A minibinder against a glycosyltransferase 2-like protein from Thermoprotei

A tyrosine at the very end of a helix was the landmark of this site, on a glycosyltransferase 2-like domain-containing protein from Thermoprotei. Its partner was an 85-residue minibinder. Every structure and outcome described here reflects how a prediction model saw the interface, and none was measured in a laboratory.

Target sequence: MRKICVYGTVYNNVPTVEESIKSVWKPEYEIVIVDNYSTDGTWEKLLGLRKEYNLRAYRYRCSRGLGRNIALHMCPENSITAYFDLDTRYNYAYHKIIEASQAYGSMSAPGLVVVEKEFALRRGE

Starting binder: QKNEELFNRFVLPVPEEYIADKPKKPSDEKFYENVVDKMIEIFGRAYEELKKRGYEKMSIEEIQKIIEKANKEIQEVLEKARKEQ

Folding the sequences together gives this model.
Amino acid sequence: MRKICVYGTVYNNVPTVEESIKSVWKPEYEIVIVDNYSTDGTWEKLLGLRKEYNLRAYRYRCSRGLGRNIALHMCPENSITAYFDLDTRYNYAYHKIIEASQAYGSMSAPGLVVVEKEFALRRGE
Amino acid sequence: QKNEELFNRFVLPVPEEYIADKPKKPSDEKFYENVVDKMIEIFGRAYEELKKRGYEKMSIEEIQKIIEKANKEIQEVLEKARKEQ
Repeated sequence: MRKICVYGTVYNNVPTVEESIKSVWKPEYEIVIVDNYSTDGTWEKLLGLRKEYNLRAYRYRCSRGLGRNIALHMCPENSITAYFDLDTRYNYAYHKIIEASQAYGSMSAPGLVVVEKEFALRRGE
Repeated sequence: QKNEELFNRFVLPVPEEYIADKPKKPSDEKFYENVVDKMIEIFGRAYEELKKRGYEKMSIEEIQKIIEKANKEIQEVLEKARKEQ
């Protein structure tokens, strides 16, 4: 079974960031988030969540697209990677798609791409 | 058009509302779980057929036929699900 890395990028979403992280979290997941120098308390919230959610948080001044790509690059080698938005709450079907990707390789959904890291990098994700 | 490219573009088209609750949108986990399970089953059967037969050795037409059939079945599941919501 391959490691799972759930990743995203964020700017000024302090009202939603914790609920979004909780919704994608599983004990076996690693979570990687790039913060685009938030000014509303989002960064401080992320720092407080690191231990509980196996979360790594980084800051870069970047576009949303570049921030997403940076977060993906921070995921472990040979991991299954799944994108999430930090303003969204995900349900159980999100996790079922990740589970299925262990068997069927890359899978996708609108707003969700579950791929092997090496495959995601070739797609420019 | 390479066989590997066609296989790599075969992805599961799950609508966002099936995996995410936007703020203020409730979810029925059992309903979504059942629909996604059916979609994964259809996708998995087609995926395994392509791997077992060796998509690298198949004609483009053969690969497209299998993928189109799977996509049609998946769309039928989605259409039925939308009527039940």

That tyrosine, target Y104, initially lay against F43, Y47 and E48 of the binder's second helix, whose earlier turns met target Y92, A93, K96 and A100. The loop preceding this helix ran from the target strand at M107 to A109 across to the target loop at R89 to N91. From the binder's first helix, N8 reached target F119 and R123. Each step was made on, and compared with, the best design so far, called the baseline.

Step 1. The substitution I19H changed a loop isoleucine that packed against target A93, Y94 and L112 and shared a backbone hydrogen bond with N91. Predicted affinity fell, and the baseline stood. The variant could not be placed reliably on the target. A polar imidazole was probably a poor match for this largely nonpolar patch.

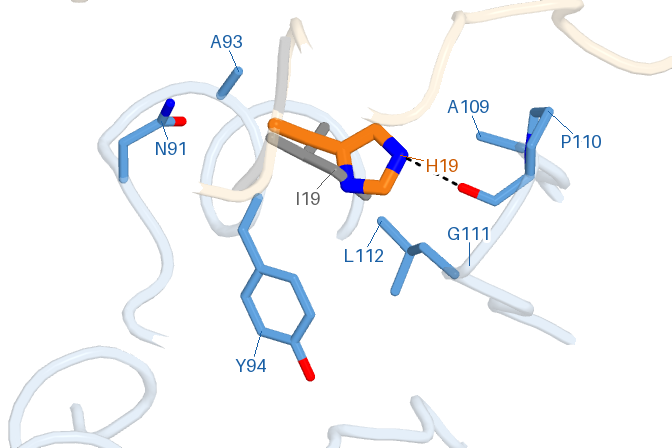
I19H near target N91, A93, Y94 and L112, with the old side chain gray, the new one orange and target residues blue. Each close-up shows one of several predicted models, with close polar atoms joined by dashes; a bond that most other predictions lack is treated as absent in the text.

Step 2. In the first helix, R9Q replaced an arginine that only grazed target R123. Computed binding was essentially unchanged, and the substitution was not kept. The glutamine found no lasting contact, which suggested that this position contributed little to recognition.

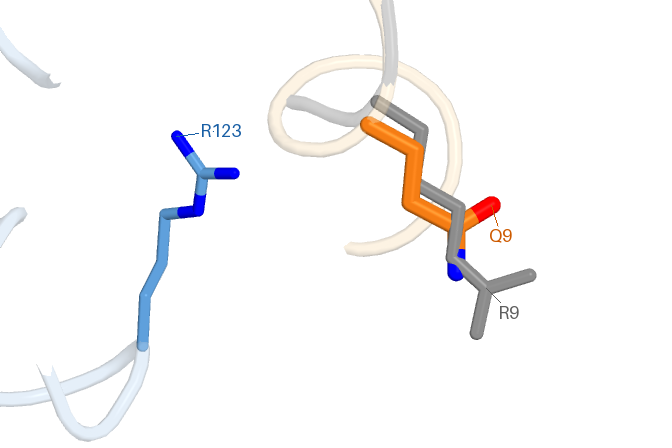
R9Q shown with target R123.

Step 3. L12Y/S27M/D37W altered a loop leucine resting on target M107, a loop serine with no regular partner, and a helical aspartate salt-bridged to target K96. The variant came out far behind in the prediction and was discarded. No dependable pose emerged. Crowding by the aromatic rings or loss of the charge pair may have been responsible, but the effects could not be separated.

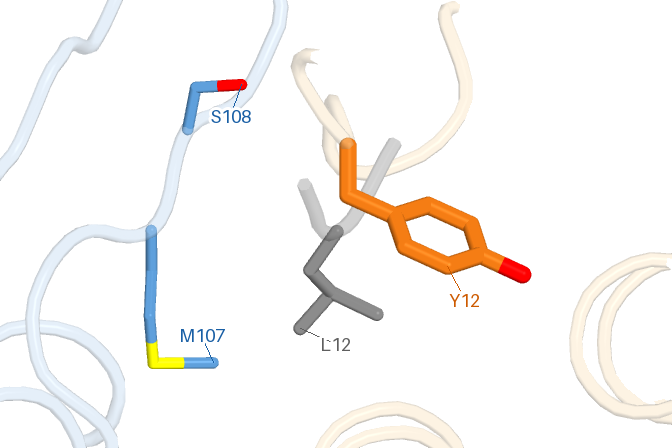
L12Y beside target M107 and S108, with the variant laid onto the earlier design's pose.

Step 4. Y47G removed a second-helix side chain that lay against target Y104 and hydrogen-bonded to its backbone. The design ranked lower, so the tyrosine stayed. The binder's placement became uncertain. Glycine offers no side chain for packing and tends to loosen helices, and either property could have accounted for the result.

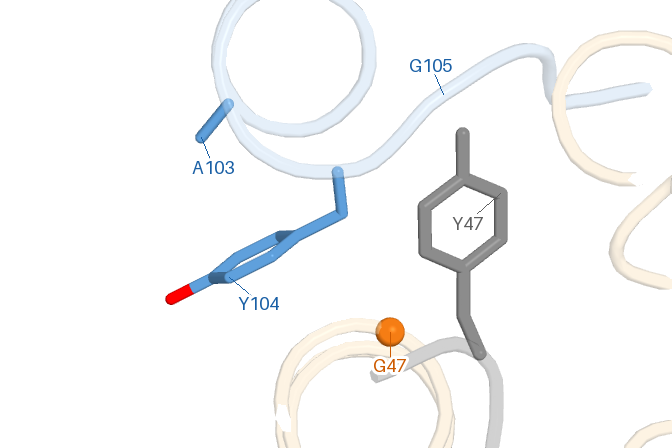
Y47G opposite target A103, Y104 and G105.

Step 5. Y47K exchanged the same tyrosine, the neighbor of target Y104, for lysine. Predicted affinity held about level, and the baseline was retained. The lysine still packed against Y104, while binder V11 gained target S106 and M107, and binder K51 bonded to the backbone of target A103. A long aliphatic stem could apparently stand in for the ring where glycine could not.

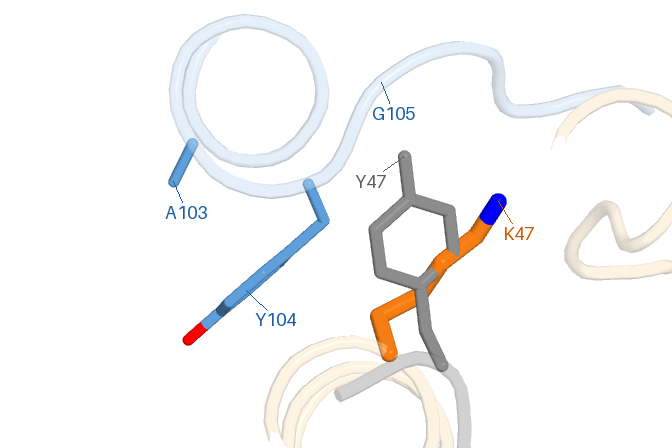
Y47K opposite target A103, Y104 and G105.

Step 6. V36L enlarged a second-helix valine that sat on target A93. The variant ranked about the same and was set aside. Leucine reached target K96 as well, but the binder's loop lost the packing of I19 on target Y94 and of A20 on target Y90. Gains and losses may have cancelled.

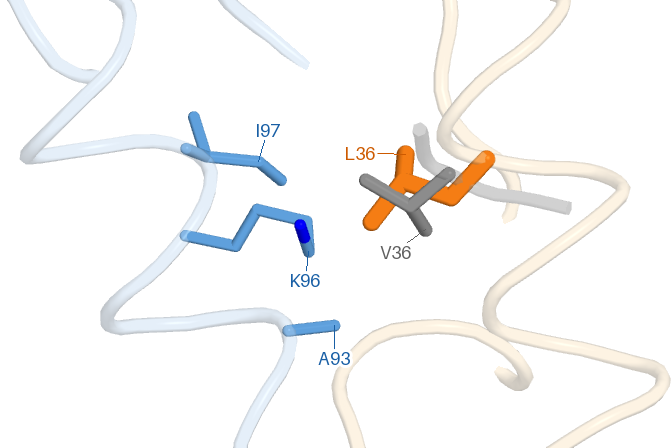
V36L with target A93, K96 and I97.

Step 7. D21A trimmed a loop aspartate that held target R89 through both a salt bridge and a backbone hydrogen bond. Computed binding went up, and the variant became the baseline. Alanine only brushed R89 in this structure, so the contacts did not explain the gain. The salt bridge, at least, appeared dispensable.

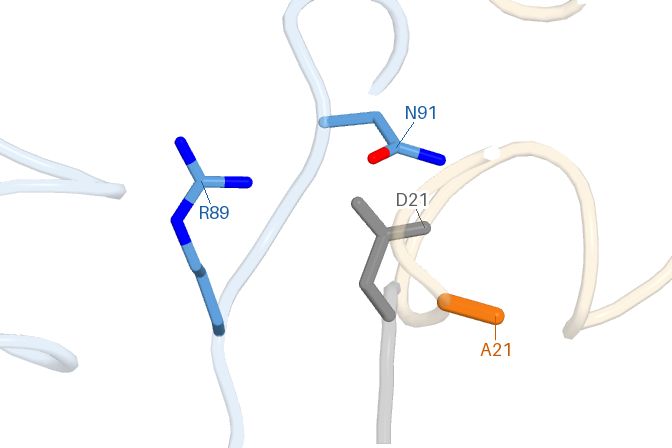
D21A near target R89 and N91.

Step 8. Y47K was tried again, now alongside A21, with the tyrosine still resting on target Y104. The prediction was roughly a tie, and the baseline did not change. Lysine preserved that packing, again implying that the contact did not require an aromatic partner.

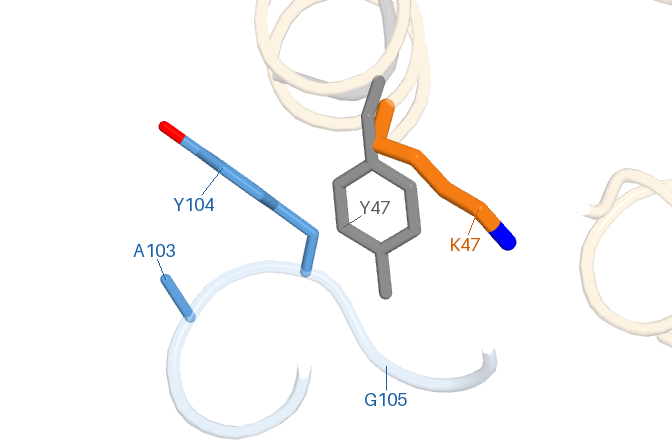
Y47K in the A21 background, with target A103, Y104 and G105.

Step 9. A20R/F43H/Y47K changed a loop alanine touching target Y90, a helical phenylalanine against target Y104 and M107, and the tyrosine beside Y104. Predicted affinity rose, and all three substitutions were carried forward. R20 formed a salt bridge with target D85 and lay along T88 and Y90. H43 kept only target M107, K47 bonded to the backbone of target S106, and binder L12 shifted from target M107 to I97. Arginine plausibly suited an acid flanked by surfaces for its stem, although its contribution was never isolated.

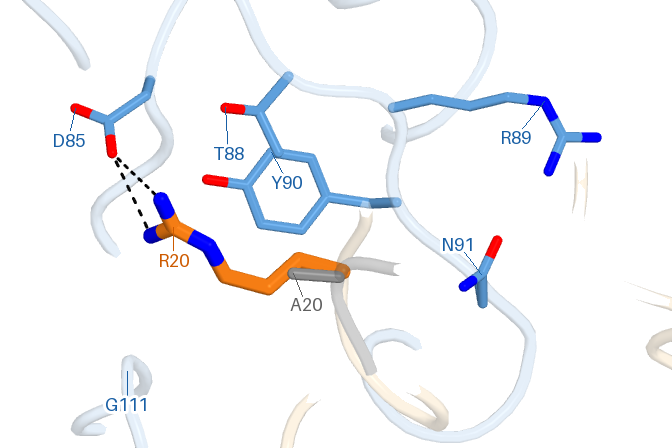
A20R among target D85, T88, R89 and Y90.

Step 10. E33D shortened a second-helix glutamate that leaned on target Y92. Computed binding scarcely moved, and the glutamate was retained. The aspartate hydrogen-bonded to Y92, and both it and binder D37 paired with target K96, but D37 let go of Y92. The two acids seemed to have redistributed their partners without net benefit.

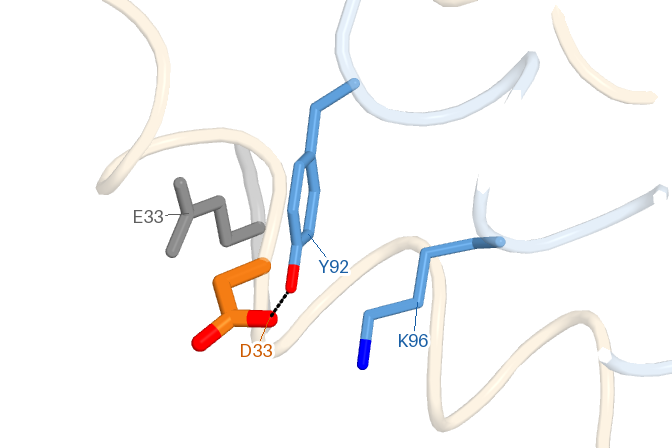
E33D beside target Y92 and K96.

Step 11. E17Q/V36T/E48Q involved a loop glutamate with a backbone hydrogen bond to target N91, the valine on target Y92 and A93, and a helical glutamate on target Y104. The design ranked about level with the baseline and was not adopted. Those contacts all survived, Q48 added a bond to the backbone of target A103, and binder D37 paired with target K96. Each replacement kept roughly the original shape, which may explain the tolerance.

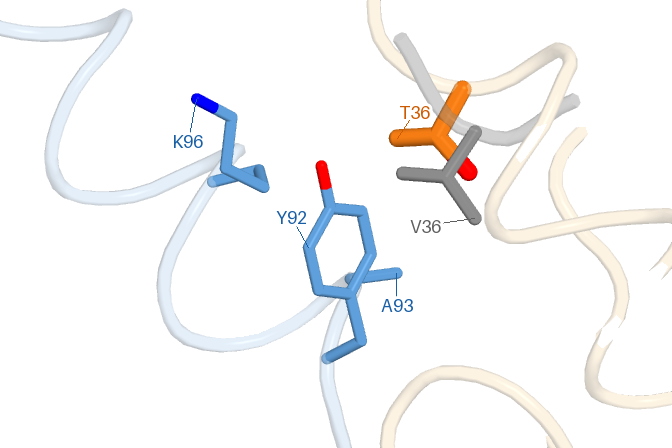
V36T with target Y92, A93 and K96.

Step 12. Y18M replaced a loop tyrosine whose main chain was hydrogen-bonded to that of target A93. The variant came out ahead in the prediction and became the baseline. Methionine kept the same bond, while binder D37 gave up packing on target Y92 and gained a salt bridge to K96. That bridge had also appeared in steps 10 and 11 without benefit, so the contacts left the improvement unexplained.

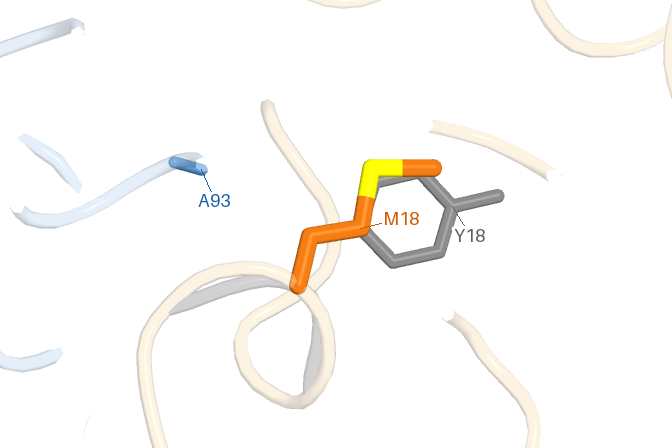
Y18M next to target A93.

Step 13. I40T put a smaller, polar residue in place of a second-helix isoleucine packed against target K96 and I97. Computed binding went down, and the isoleucine stayed. Threonine made only glancing contacts, and in the binder's loop M18 lost its bond to target A93 and I19 its contact with target P110. Nonpolar bulk here probably helped to seat both helix and loop.

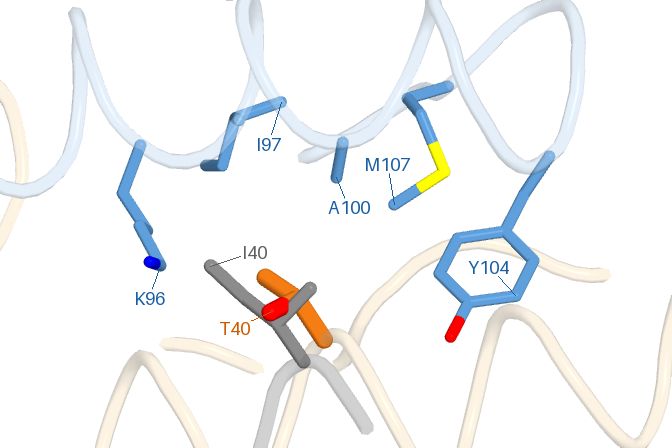
I40T facing target K96, I97, A100 and Y104.

Step 14. N8L/I19Y/K47R changed a first-helix asparagine that skimmed target S108 and R123, the isoleucine nestled among target Y94, I97, A109, P110 and L112, and the lysine bonded to target S106. The design ranked lower and was dropped. Yet L8 packed against target F119 and R123, Y19 reached Y90 and A93, and R47 engaged S106 more fully. Binder E17 and M18 lost their backbone hydrogen bonds, so the larger ring may have displaced the loop, though no single substitution could be blamed.

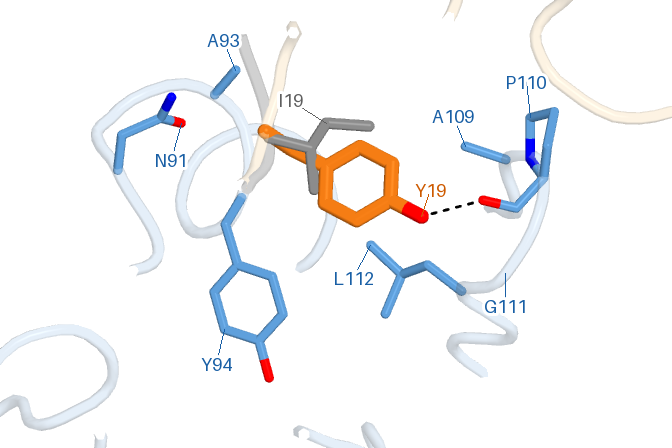
I19Y among target N91, A93, Y94, A109, P110 and L112.

Step 15. V14L/E16V/V36I altered a loop valine at the fringe of target P110, a loop glutamate packed against that proline, and the helical valine on target Y92, A93 and K96. Predicted affinity fell, leaving the baseline in place. L14 and V16 touched the target only lightly, I36 lacked the K96 contact, and the loop's backbone bonds were rearranged. The added hydrocarbon apparently found no snug fit.

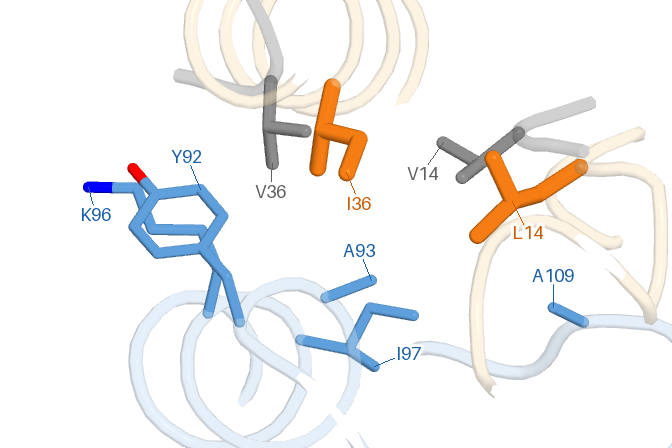
V36I and V14L with target Y92, A93, K96, I97 and A109.

Step 16. K25P replaced a loop lysine that had only marginal contact with target R89. Computed binding went down sharply, and the lysine was kept. Proline was equally peripheral, and binder K47 even gained a bond to the backbone of target Y104. The contacts did not account for so large a loss, but proline may have restricted the loop's shape unfavorably.

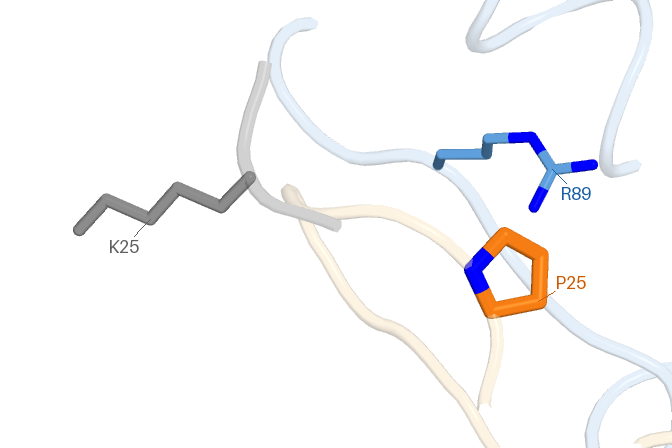
K25P near target R89, with the old binder laid onto the new pose.

Step 17. K22R/H43I/K47V changed a loop lysine that brushed target R89, the histidine on target M107, and the lysine bonded to target S106. The variant came out behind in the prediction and was not pursued. R22 made a backbone hydrogen bond to R89, and I43 and V47 both met target Y104. However, the S106 bond disappeared, binder M18 lost its bond to target A93, and I19 left target I97 and P110. New packing along the helix may have come at the loop's expense.

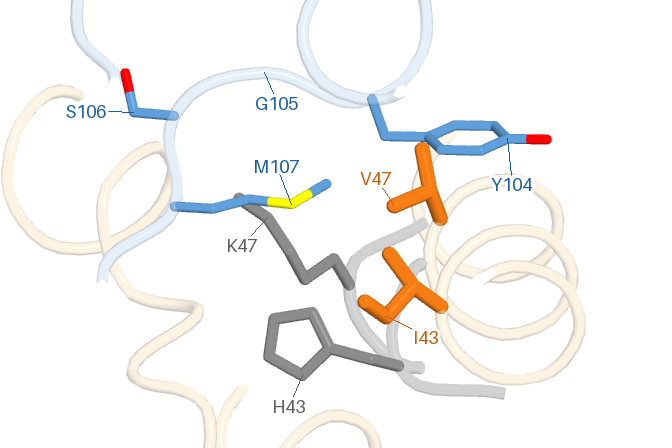
K47V and H43I beside target Y104, G105, S106 and M107.

Step 18. P23A replaced a loop proline that lay against target T16, D87 and T88. The design ranked lower, and the proline remained. Alanine had no persistent contact with the target. The ring had probably supplied both a packing surface and a useful constraint on the backbone.

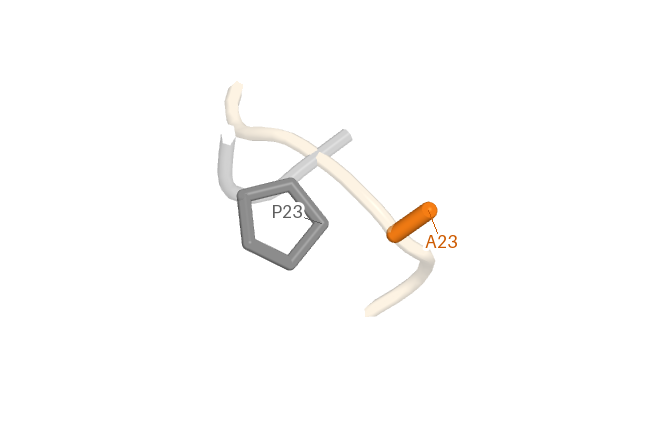
P23A, with the old binder laid onto the new pose and no target residue near enough to be drawn.

The best design was the baseline established in step 12, carrying Y18M/A20R/D21A/F43H/Y47K. It ranked far higher than the starting binder, and its interface was predicted with confidence.

Final binder: QKNEELFNRFVLPVPEEMIRAKPKKPSDEKFYENVVDKMIEIHGRAKEELKKRGYEKMSIEEIQKIIEKANKEIQEVLEKARKEQ

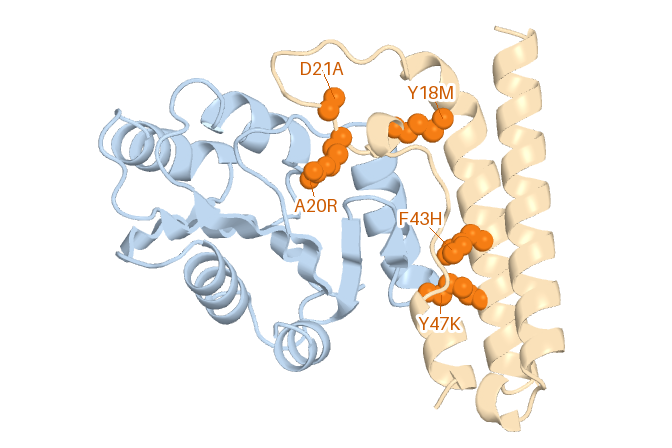
The final complex, with the target pale blue, the binder pale orange and side chains that differ from the start as orange spheres.

The predictions favored a binder whose loop lay along target R89 to A93, held by backbone hydrogen bonds and anchored by well-fitted side chains. Binder position 19 did best with isoleucine in the nonpolar patch around target Y94, I97 and L112, and position 23 with proline against target T16, D87 and T88. Arginine at 20, reaching target D85, belonged to a favored combination. Methionine at 18 and alanine at 21 each raised predicted affinity for reasons the contacts did not reveal.

On the binder's second helix, the predictions favored isoleucine at 40 against target K96 and I97, and a long side chain, lysine or tyrosine, at 47 near target Y104 to S106. The best design also placed H43 on target M107 and D37 beside target Y92 and K96, while binder positions 33, 36 and 48 tolerated some conservative substitutions. The changes to avoid were histidine at 19, threonine at 40, glycine at 47, alanine at 23 and especially proline at 25, along with the combination that put large aromatic rings at 12 and 37. New contacts elsewhere did not raise computed binding in the variants that lost the backbone bond between binder M18 and target A93.